# Substitutions in an antibody Fv modelled against a Thalassovita SCP domain-containing protein

The starting design was an antibody Fv that sat across loops, helices and strands of an SCP domain-containing protein from Thalassovita. All structures and binding outcomes here came from computation, not experiment.

Starting design: VH: QVQLVQSGAEVKKPGASVKVSCKASGYTLTDYFMHWVRQAPGQRLEWMGWITFSDGLTRYSQKFQDRVTITRDTSTTTAYMELSSLRSEDTAVYYCALRGRRSYIFAFDIWGQGTMVTVSS VL: DIVMTQSPDSLAVSLGERATINCKSSQSLSHGYTKIGDLAWYQQKPGQPPNLLIYWASTRASGVPDRFSGSGSGTDFTLTISSLQAEDVAVYYCHQYLSETRTFGGGTKVEIK

Target: MAAGTSVQSAITSLLNAERTKRGLGPLTPDAKLNSAAASHARDMDRRDYFAHQSPEGRTHVDRITAAGYCRASTAENLAKGYRTPERVIAGWMESAGHRKNMLNRKYTRFGISKVNGYWVMTLAGPCV

The predicted pose of the binder on its target:
């Protein structure tokens, strides 16, 4: 069983608990958004950097597109150094910008990946 | 337990190069970044760059990028730092240090004993 | 580069008394969680390499005595030795690992009064 499956289940539950208590619809996990998140988490881990842009200038939009996701409104949350899904969700909820992404009504799907000490969440709305 | 053992002290003239070795023992280094940090006498620590053992990827501080080369030999689990065009200001203790990829610490938790490099005419 | 500024440069404290060391960064070391900063503290004794004391601003490294504690967030950080012991005579450095280019403070020498 892949470690990503265990992380995804926990993050899905925690993320949607925060949304449900605020009257928001749940976000559905998406394989292409997971792939985009994993690509960035692996790259940050391999090259020891922490940023939305890769050293080559690639953005979360570029990664989501490369994973084959449709044209949509998107966002990305990053974290490093958290050991558990509970702690990373709490950490993101304490950050206004990260919280805004997680609680945005326009998103309907998400992806998540954890690679060593790096966490990446991708968020996307419906195809346009 | 991982240990880092560095090569011995060196005395160099200005304009020369120095190559310091750092041998890791006791563990597989594929799970670490090997960093190089120097400290002039009585001064603060100064980061120089890093290498990965797995694929030899390097990153250099902007201050040193024109004069430093970091390499590794996976068969001997040894990293090397070479500093060229030495000046008296390069007199310092040079350390190798490890940042674990799985430790969640991200700081340097394992250090070599240091190598004194003296640059004098 | 993120500039790290320590104060004081040196500090003399009686055995058993509290020592307090400050570190200020030129920009915030927090990334979305105010209790977590990309900040470490090292102890360095003469002729020895640095030894990691604190990481993530307040987490003690394995084997570090309880008298060492780290606090602070954002740009302002503190290392406290609650009851100074003879073996704590050393130079202490703060270190940021938020940016790719790691930087260190200028150091604080702690001595027994």
């Amino acid at each position: 069983m892949a470690a990503g499956t265990s992380v995804q289940s926990a993050i899905t539950s925690l993320l949607n608990a925060e949304r449900t208590k605020r009257g928001l619809g749940p976000l559905t996990p998406d394989a292409k958004l997971n792939s985009a998140a994993a690509s960035h988490a692996r790259d940050m881990d391999r090259r020891d950097y922490f940023a939305h842009q890769s050293p080559e200038g690639r953005t979360h939009v570029d990664r989501i597109t490369a994973a084959g996701y449709c044209r949509a409104s998107t966002a990305e949350n990053l974290a490093k150094g958290y050991r558990t899904p509970e702690r990373v969700i709490a950490g993101w909820m304490e950050s206004a910008g990260h919280r805004k992404n997680m609680l945005n009504r326009k998103y309907t799907r998400f992806g998540i990946s954890k690679v060593n000490g790096y966490w990446v969440m991708t968020l996307a709305g419906p195809c346009v | 337990q991982v240990q880092l053992v560095q090569s011995g002290a060196e005395v160099k003239k200005p304009g020369a190069s120095v190559k310091v070795s750092c041998k890791a023992s006791g563990y597989t280094l594929t799970d670490y970044f090997m960093h190089w940090v120097r400290q002039a006498p009585g001064q603060r620590l100064e980061w120089m760059g890093w290498i990965t053992f797995s694929d030899g990827l390097t990153r250099y501080s902007q201050k040193f990028q024109d004069r430093v080369t970091i390499t590794r030999d996976t068969s001997t689990t040894t990293a090397y730092m070479e500093l060229s065009s030495l000046r008296s200001e390069d007199t310092a203790v040079y350390y190798c240090a490890l940042r674990g990829r799985r430790s969640y610490i991200f700081a340097f938790d394992i250090w070599g004993q240091g190598t004194m490099v003296t640059v004098s005419s | 580069d993120i500039v790290m500024t320590q104060s004081p440069d040196s500090l003399a404290v009686s055995l058993g008394e509290r020592a307090t060391i400050n570190c200020k960064s030129s920009q915030s070391l927090s990334h979305g969680y105010t209790k977590i900063g990309d900040l470490a503290w090292y102890q360095q004794k003469p002729g020895q390499p640095p030894n990691l004391l604190i990481y993530w601003a307040s987490t003690r490294a394995s084997g570090v005595p309880d008298r060492f504690s780290g606090s602070g967030s954002g740009t302002d950080f503190t290392l406290t030795i609650s009851s100074l012991q003879a073996e704590d005579v050393a130079v202490y450095y703060c270190h940021q690992y938020l940016s790719e280019t790691r930087t260190f403070g200028g150091g604080t020498k702690v001595e027994i009064k």

H: and L: mark the binder's heavy and light chains, and target residues carry no prefix. Numbering is sequential along each chain.

The heavy chain covered the charged stretch from D45 to D48, with salt bridges from H:R101 to D45, H:D55 to R46 and H:R99 to D48. CDR-H3 also reached G117 and Y118. The light chain gathered around K80, G81 and Y82, extending to F50 and E94.

## 1. L:D38K

L:D38 in CDR-L1 formed a salt bridge with K80, and lysine reversed its charge. The mutant ranked far worse than the starting design, which remained the current lead. It could not be placed reliably on the target, plausibly because the new lysine repelled K80.

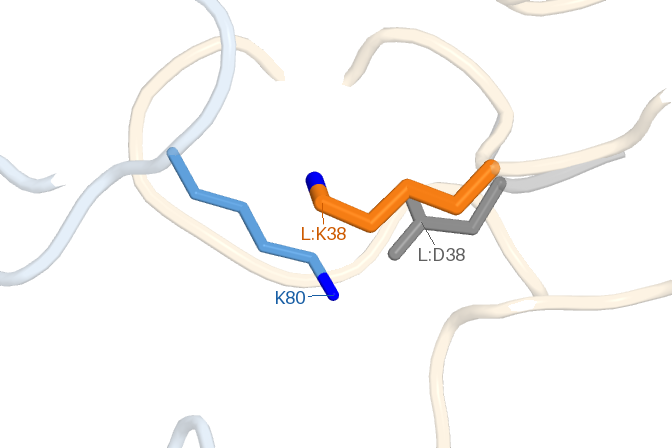
L:D38K laid onto the earlier pose near K80, with the old side chain gray, the new one orange and target residues blue. The close-ups each come from a single predicted structure, whose polar contacts are dashed; the text goes by what most predictions agree on, which may be fewer bonds.

## 2. H:Y104L

Leucine replaced H:Y104 in CDR-H3, which lay against R83, K114, N116 and G117 and hydrogen-bonded to K114 and the N116 backbone. Predicted affinity was higher, and the mutant became the current lead. The leucine touched only R83, so the contacts alone did not explain the gain. A smaller side chain may have let the surrounding loops settle more favorably.

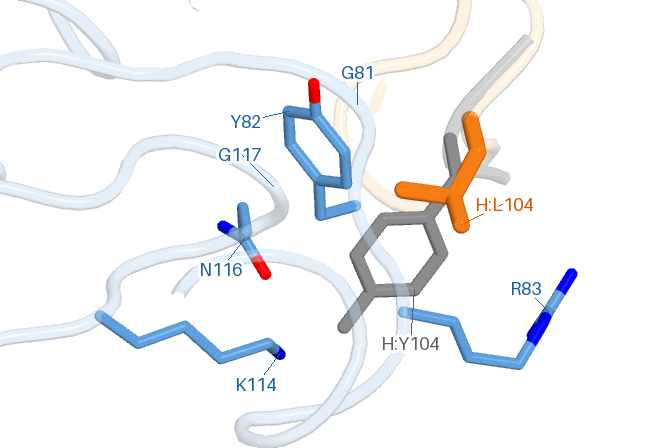
H:Y104L with G81, Y82, R83, K114, N116 and G117.

## 3. L:Y33L

L:Y33 in CDR-L1, which rested on Y82 and G91 in the current lead, was changed to leucine. The mutant ranked about the same and was not kept. Leucine retained those neighbors and also reached W92 and H98, perhaps making up for the lost aromatic surface.

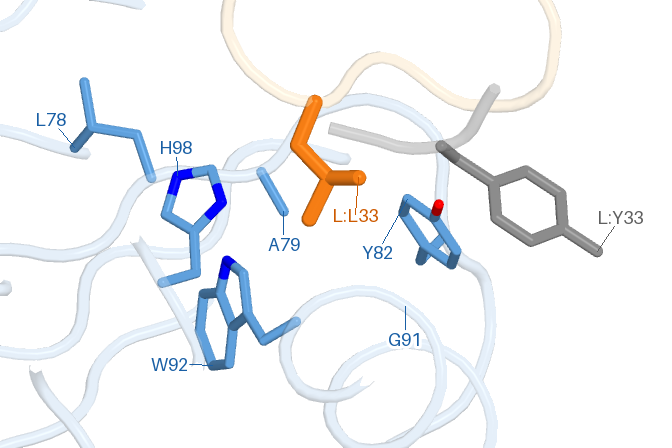
L:Y33L near Y82, G91, W92 and H98, with the old binder laid onto the new pose.

## 4. L:R102Y

Tyrosine replaced L:R102, a CDR-L3 residue that formed a salt bridge with D48. The substitution was predicted to stabilize the complex and was carried forward. The tyrosine hydrogen-bonded to D48, and further hydrogen bonds appeared from H:W50 to D48 and from H:R59 to the R47 and D48 backbones. Because H:R99 already paired with D48, a neutral donor may have suited this site better than another positive charge.

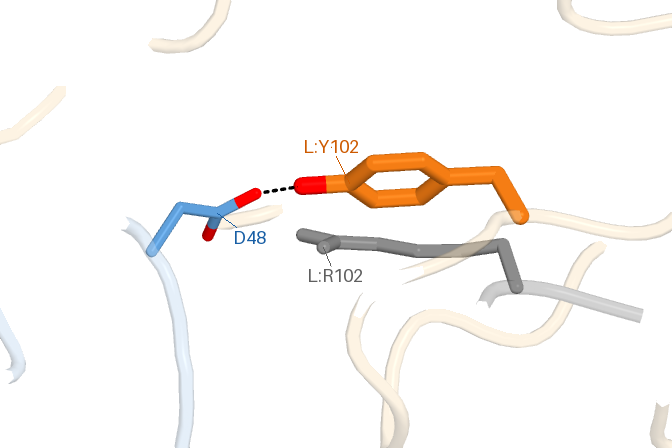
L:R102Y beside D48.

## 5. L:T34P

L:T34 in CDR-L1 had no consistent contact with the target and was changed to proline. Predicted affinity was essentially unchanged, so the current lead stood. The proline only grazed R87, and any stiffening of the loop brought no evident benefit.

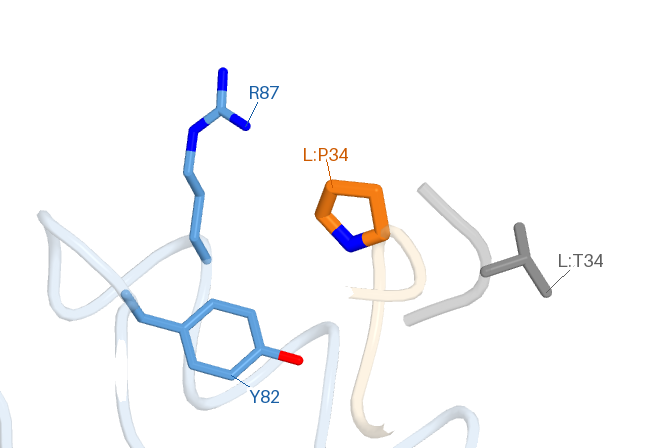
L:T34P near Y82 and R87, with the old binder laid onto the new pose.

## 6. H:R99Y

H:R99 in CDR-H3, the remaining salt-bridge partner of D48, was changed to tyrosine. This mutant was a far poorer predicted binder and was dropped. The tyrosine made only marginal contact with D48. Unlike the same exchange at L:102, this one removed the last ion pair with that aspartate and supplied no hydrogen bond in return, which probably accounted for the difference.

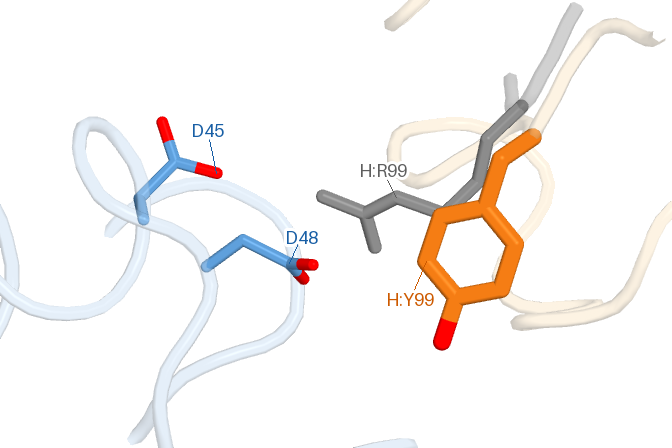
H:R99Y with D45 and D48.

## 7. L:Y33L and L:T34P

The leucine and proline substitutions in CDR-L1 were next made together. In the current lead, L:Y33 lay against Y82 and E94 and made a backbone hydrogen bond to Y82, while L:T34 had no regular partner. The modelled interaction got stronger, and this mutant became the current lead.

L:L33 nestled among A79, Y82, W92 and H98, and L:P34 met E94. Nearby, the L:G32 backbone gained a hydrogen bond to S95, L:K35 formed a salt bridge with E94 and L:I36 reached G81, although H:F33 lost contact with R46. Neither substitution had helped alone, suggesting that proline shaped the loop so that leucine and its neighbors could engage together. However, leucine alone had been tested before L:R102Y was adopted, so that background may also have mattered.

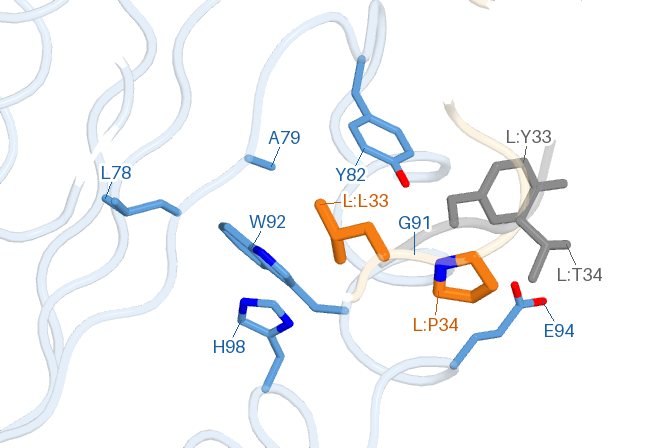
L:Y33L and L:T34P with A79, Y82, W92, E94 and H98.

## 8. L:G32N and L:D38Y

Asparagine replaced L:G32, whose backbone hydrogen-bonded to S95, and tyrosine replaced L:D38, the salt-bridge partner of K80. The mutant ranked about level with the current lead and was not adopted. The backbone bond to S95 persisted. L:Y38 lay against F50 and K80 and hydrogen-bonded to the K80 backbone, while L:I36 lost contact with G81. The new contacts may have offset the missing salt bridge, which suggested that L:D38K had suffered more from adding a positive charge than from losing a negative one.

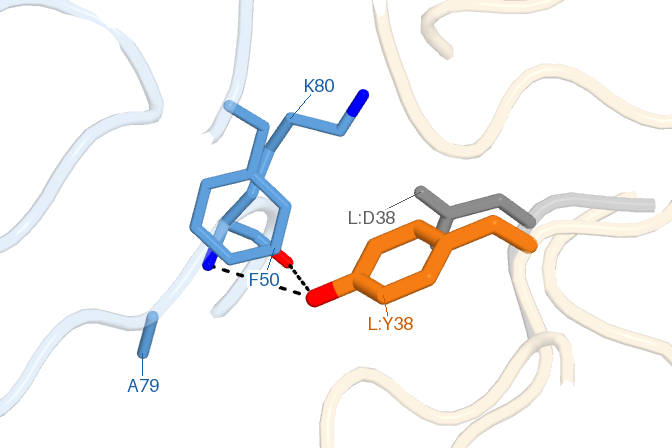
L:D38Y with F50, A79 and K80.

## 9. H:F106L

H:F106 in CDR-H3, whose ring sat against K80, G117 and Y118, was changed to leucine. Predicted affinity was much lower, and the current lead was retained. Leucine reached only K80. The light chain also lost the salt bridge from L:K35 to E94 and the packing of L:I36 on G81 and L:S99 on F50. The broad, flat ring therefore seemed to help seat both chains.

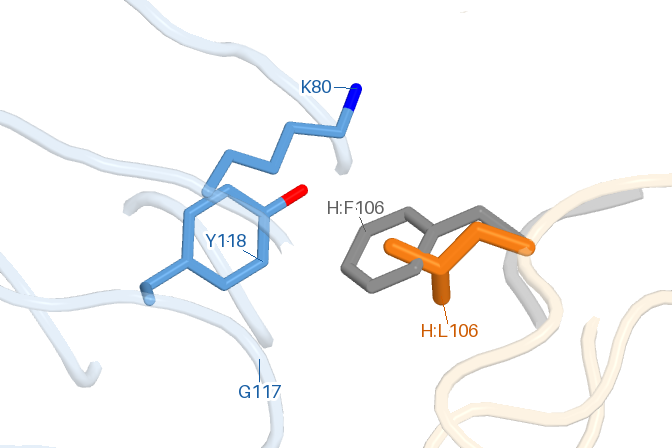
H:F106L with K80, G117 and Y118.

## 10. H:R101P

Proline replaced H:R101, the CDR-H3 arginine paired with D45. The substitution was predicted to destabilize the complex greatly and was discarded. Proline touched N116 instead, and hydrogen bonds disappeared between H:R59 and D48, L:L98 and K80, and L:S99 and F50. Both the lost salt bridge and proline's constraint on the backbone could have contributed.

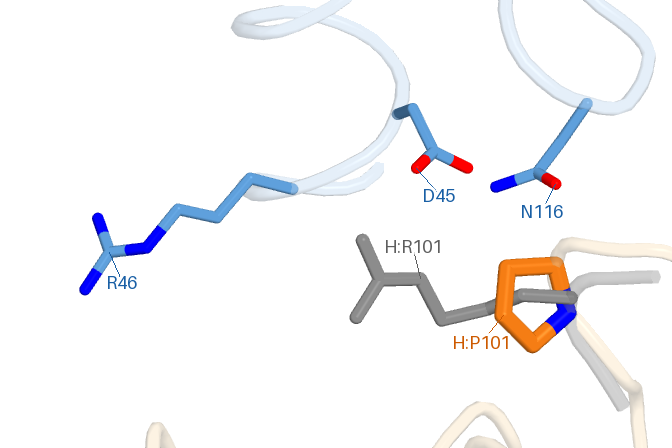
H:R101P with D45, R46 and N116.

## 11. H:R101Y and H:F106S

This mutant put tyrosine in place of H:R101, the partner of D45, and serine in place of H:F106, which contacted K80, G117 and Y118. It ranked far below the current lead and was set aside. No dependable binding geometry emerged. Losing a salt bridge and a large nonpolar surface together was a likely cause, but the share of each substitution could not be separated.

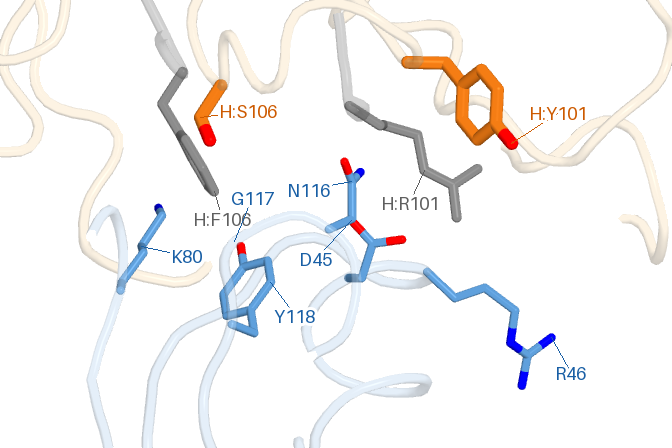
H:R101Y and H:F106S with D45, R46, K80, N116, G117 and Y118.

## 12. H:F106V

Valine was substituted for H:F106, the ring lying on K80, G117 and Y118. The modelled interaction got much weaker, leaving the current lead in place. The mutant's position on the target was too uncertain to assign contacts. As with leucine and serine, the smaller side chain probably could not span the surface that phenylalanine covered.

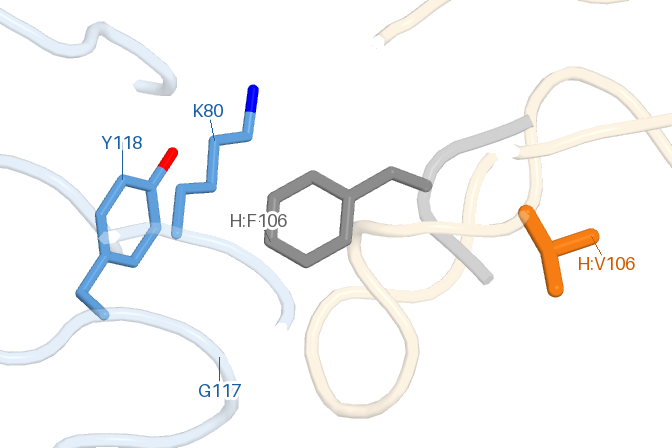
H:F106V with K80, G117 and Y118.

## 13. H:W50D

H:W50 in CDR-H2, which pressed against R47 and D48 and hydrogen-bonded to D48, was changed to aspartate. The result was a much poorer predicted binder, and it was not kept. The new carboxylate sat close to that of D48. Packing of L:I36 on G81 and L:E100 on Y49 was lost, as was the hydrogen bond from L:S99 to the F50 backbone. Charge repulsion likely compounded the loss of the indole's bulk and hydrogen-bond donor.

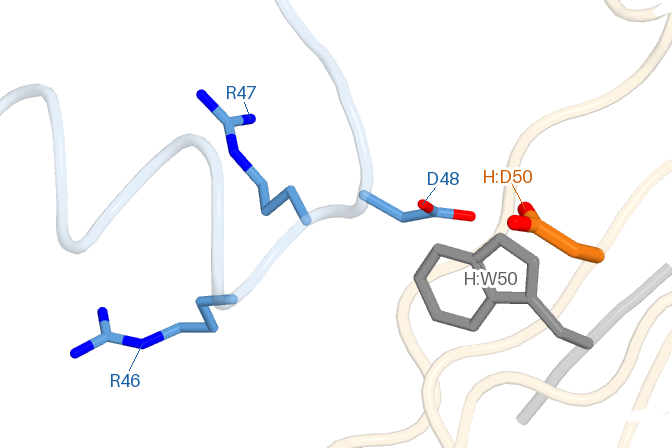
H:W50D with R46, R47 and D48.

## 14. L:H31W and L:I36F

In CDR-L1, tryptophan replaced L:H31, which touched F50, and phenylalanine replaced L:I36, which touched G81 and Y82. The mutant ranked worse than the current lead and was not adopted. L:W31 kept F50 and added H52 and H98, whereas L:F36 kept only Y82. The larger rings may have disturbed the loop's fit, although neither was tested alone.

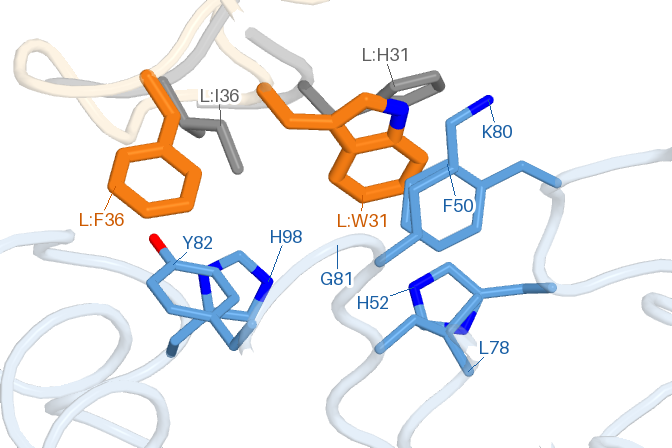
L:H31W and L:I36F with F50, H52, G81, Y82 and H98.

## The final design and what the target favors

The best design was mutant 7, which carried H:Y104L, L:Y33L, L:T34P and L:R102Y. It ranked far better than the starting design, and its interface was predicted with confidence.

Final design: VH: QVQLVQSGAEVKKPGASVKVSCKASGYTLTDYFMHWVRQAPGQRLEWMGWITFSDGLTRYSQKFQDRVTITRDTSTTTAYMELSSLRSEDTAVYYCALRGRRSLIFAFDIWGQGTMVTVSS VL: DIVMTQSPDSLAVSLGERATINCKSSQSLSHGLPKIGDLAWYQQKPGQPPNLLIYWASTRASGVPDRFSGSGSGTDFTLTISSLQAEDVAVYYCHQYLSETYTFGGGTKVEIK

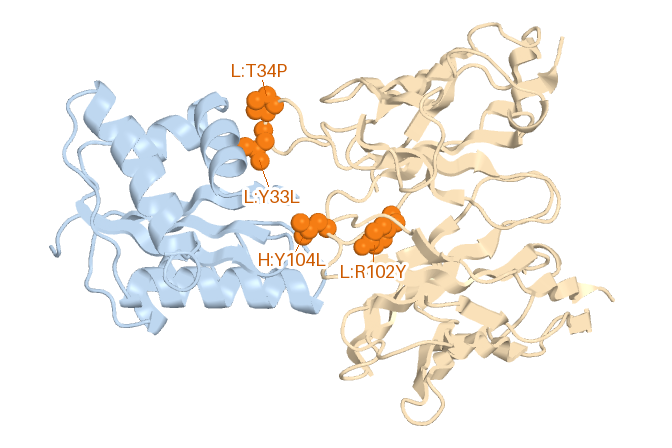
The final complex, with the target pale blue, the binder pale orange and side chains that differ from the start as orange spheres.

Along D45 to D48, the predictions favored complementary charges and hydrogen-bond donors: arginine at H:101 for D45, and arginine at H:99, tryptophan at H:50 and tyrosine at L:102 around D48. They also favored phenylalanine at H:106 across K80, G117 and Y118, and leucine over tyrosine at H:104 beside R83.

Near Y82, W92 and E94, the models preferred leucine at L:33 together with proline at L:34. Opposite K80, L:38 could be aspartate or, at least alongside L:G32N, tyrosine.

The predictions argued against placing like charges beside K80 or D48, replacing H:R99 or H:R101, shrinking H:F106, and enlarging L:H31 and L:I36 together.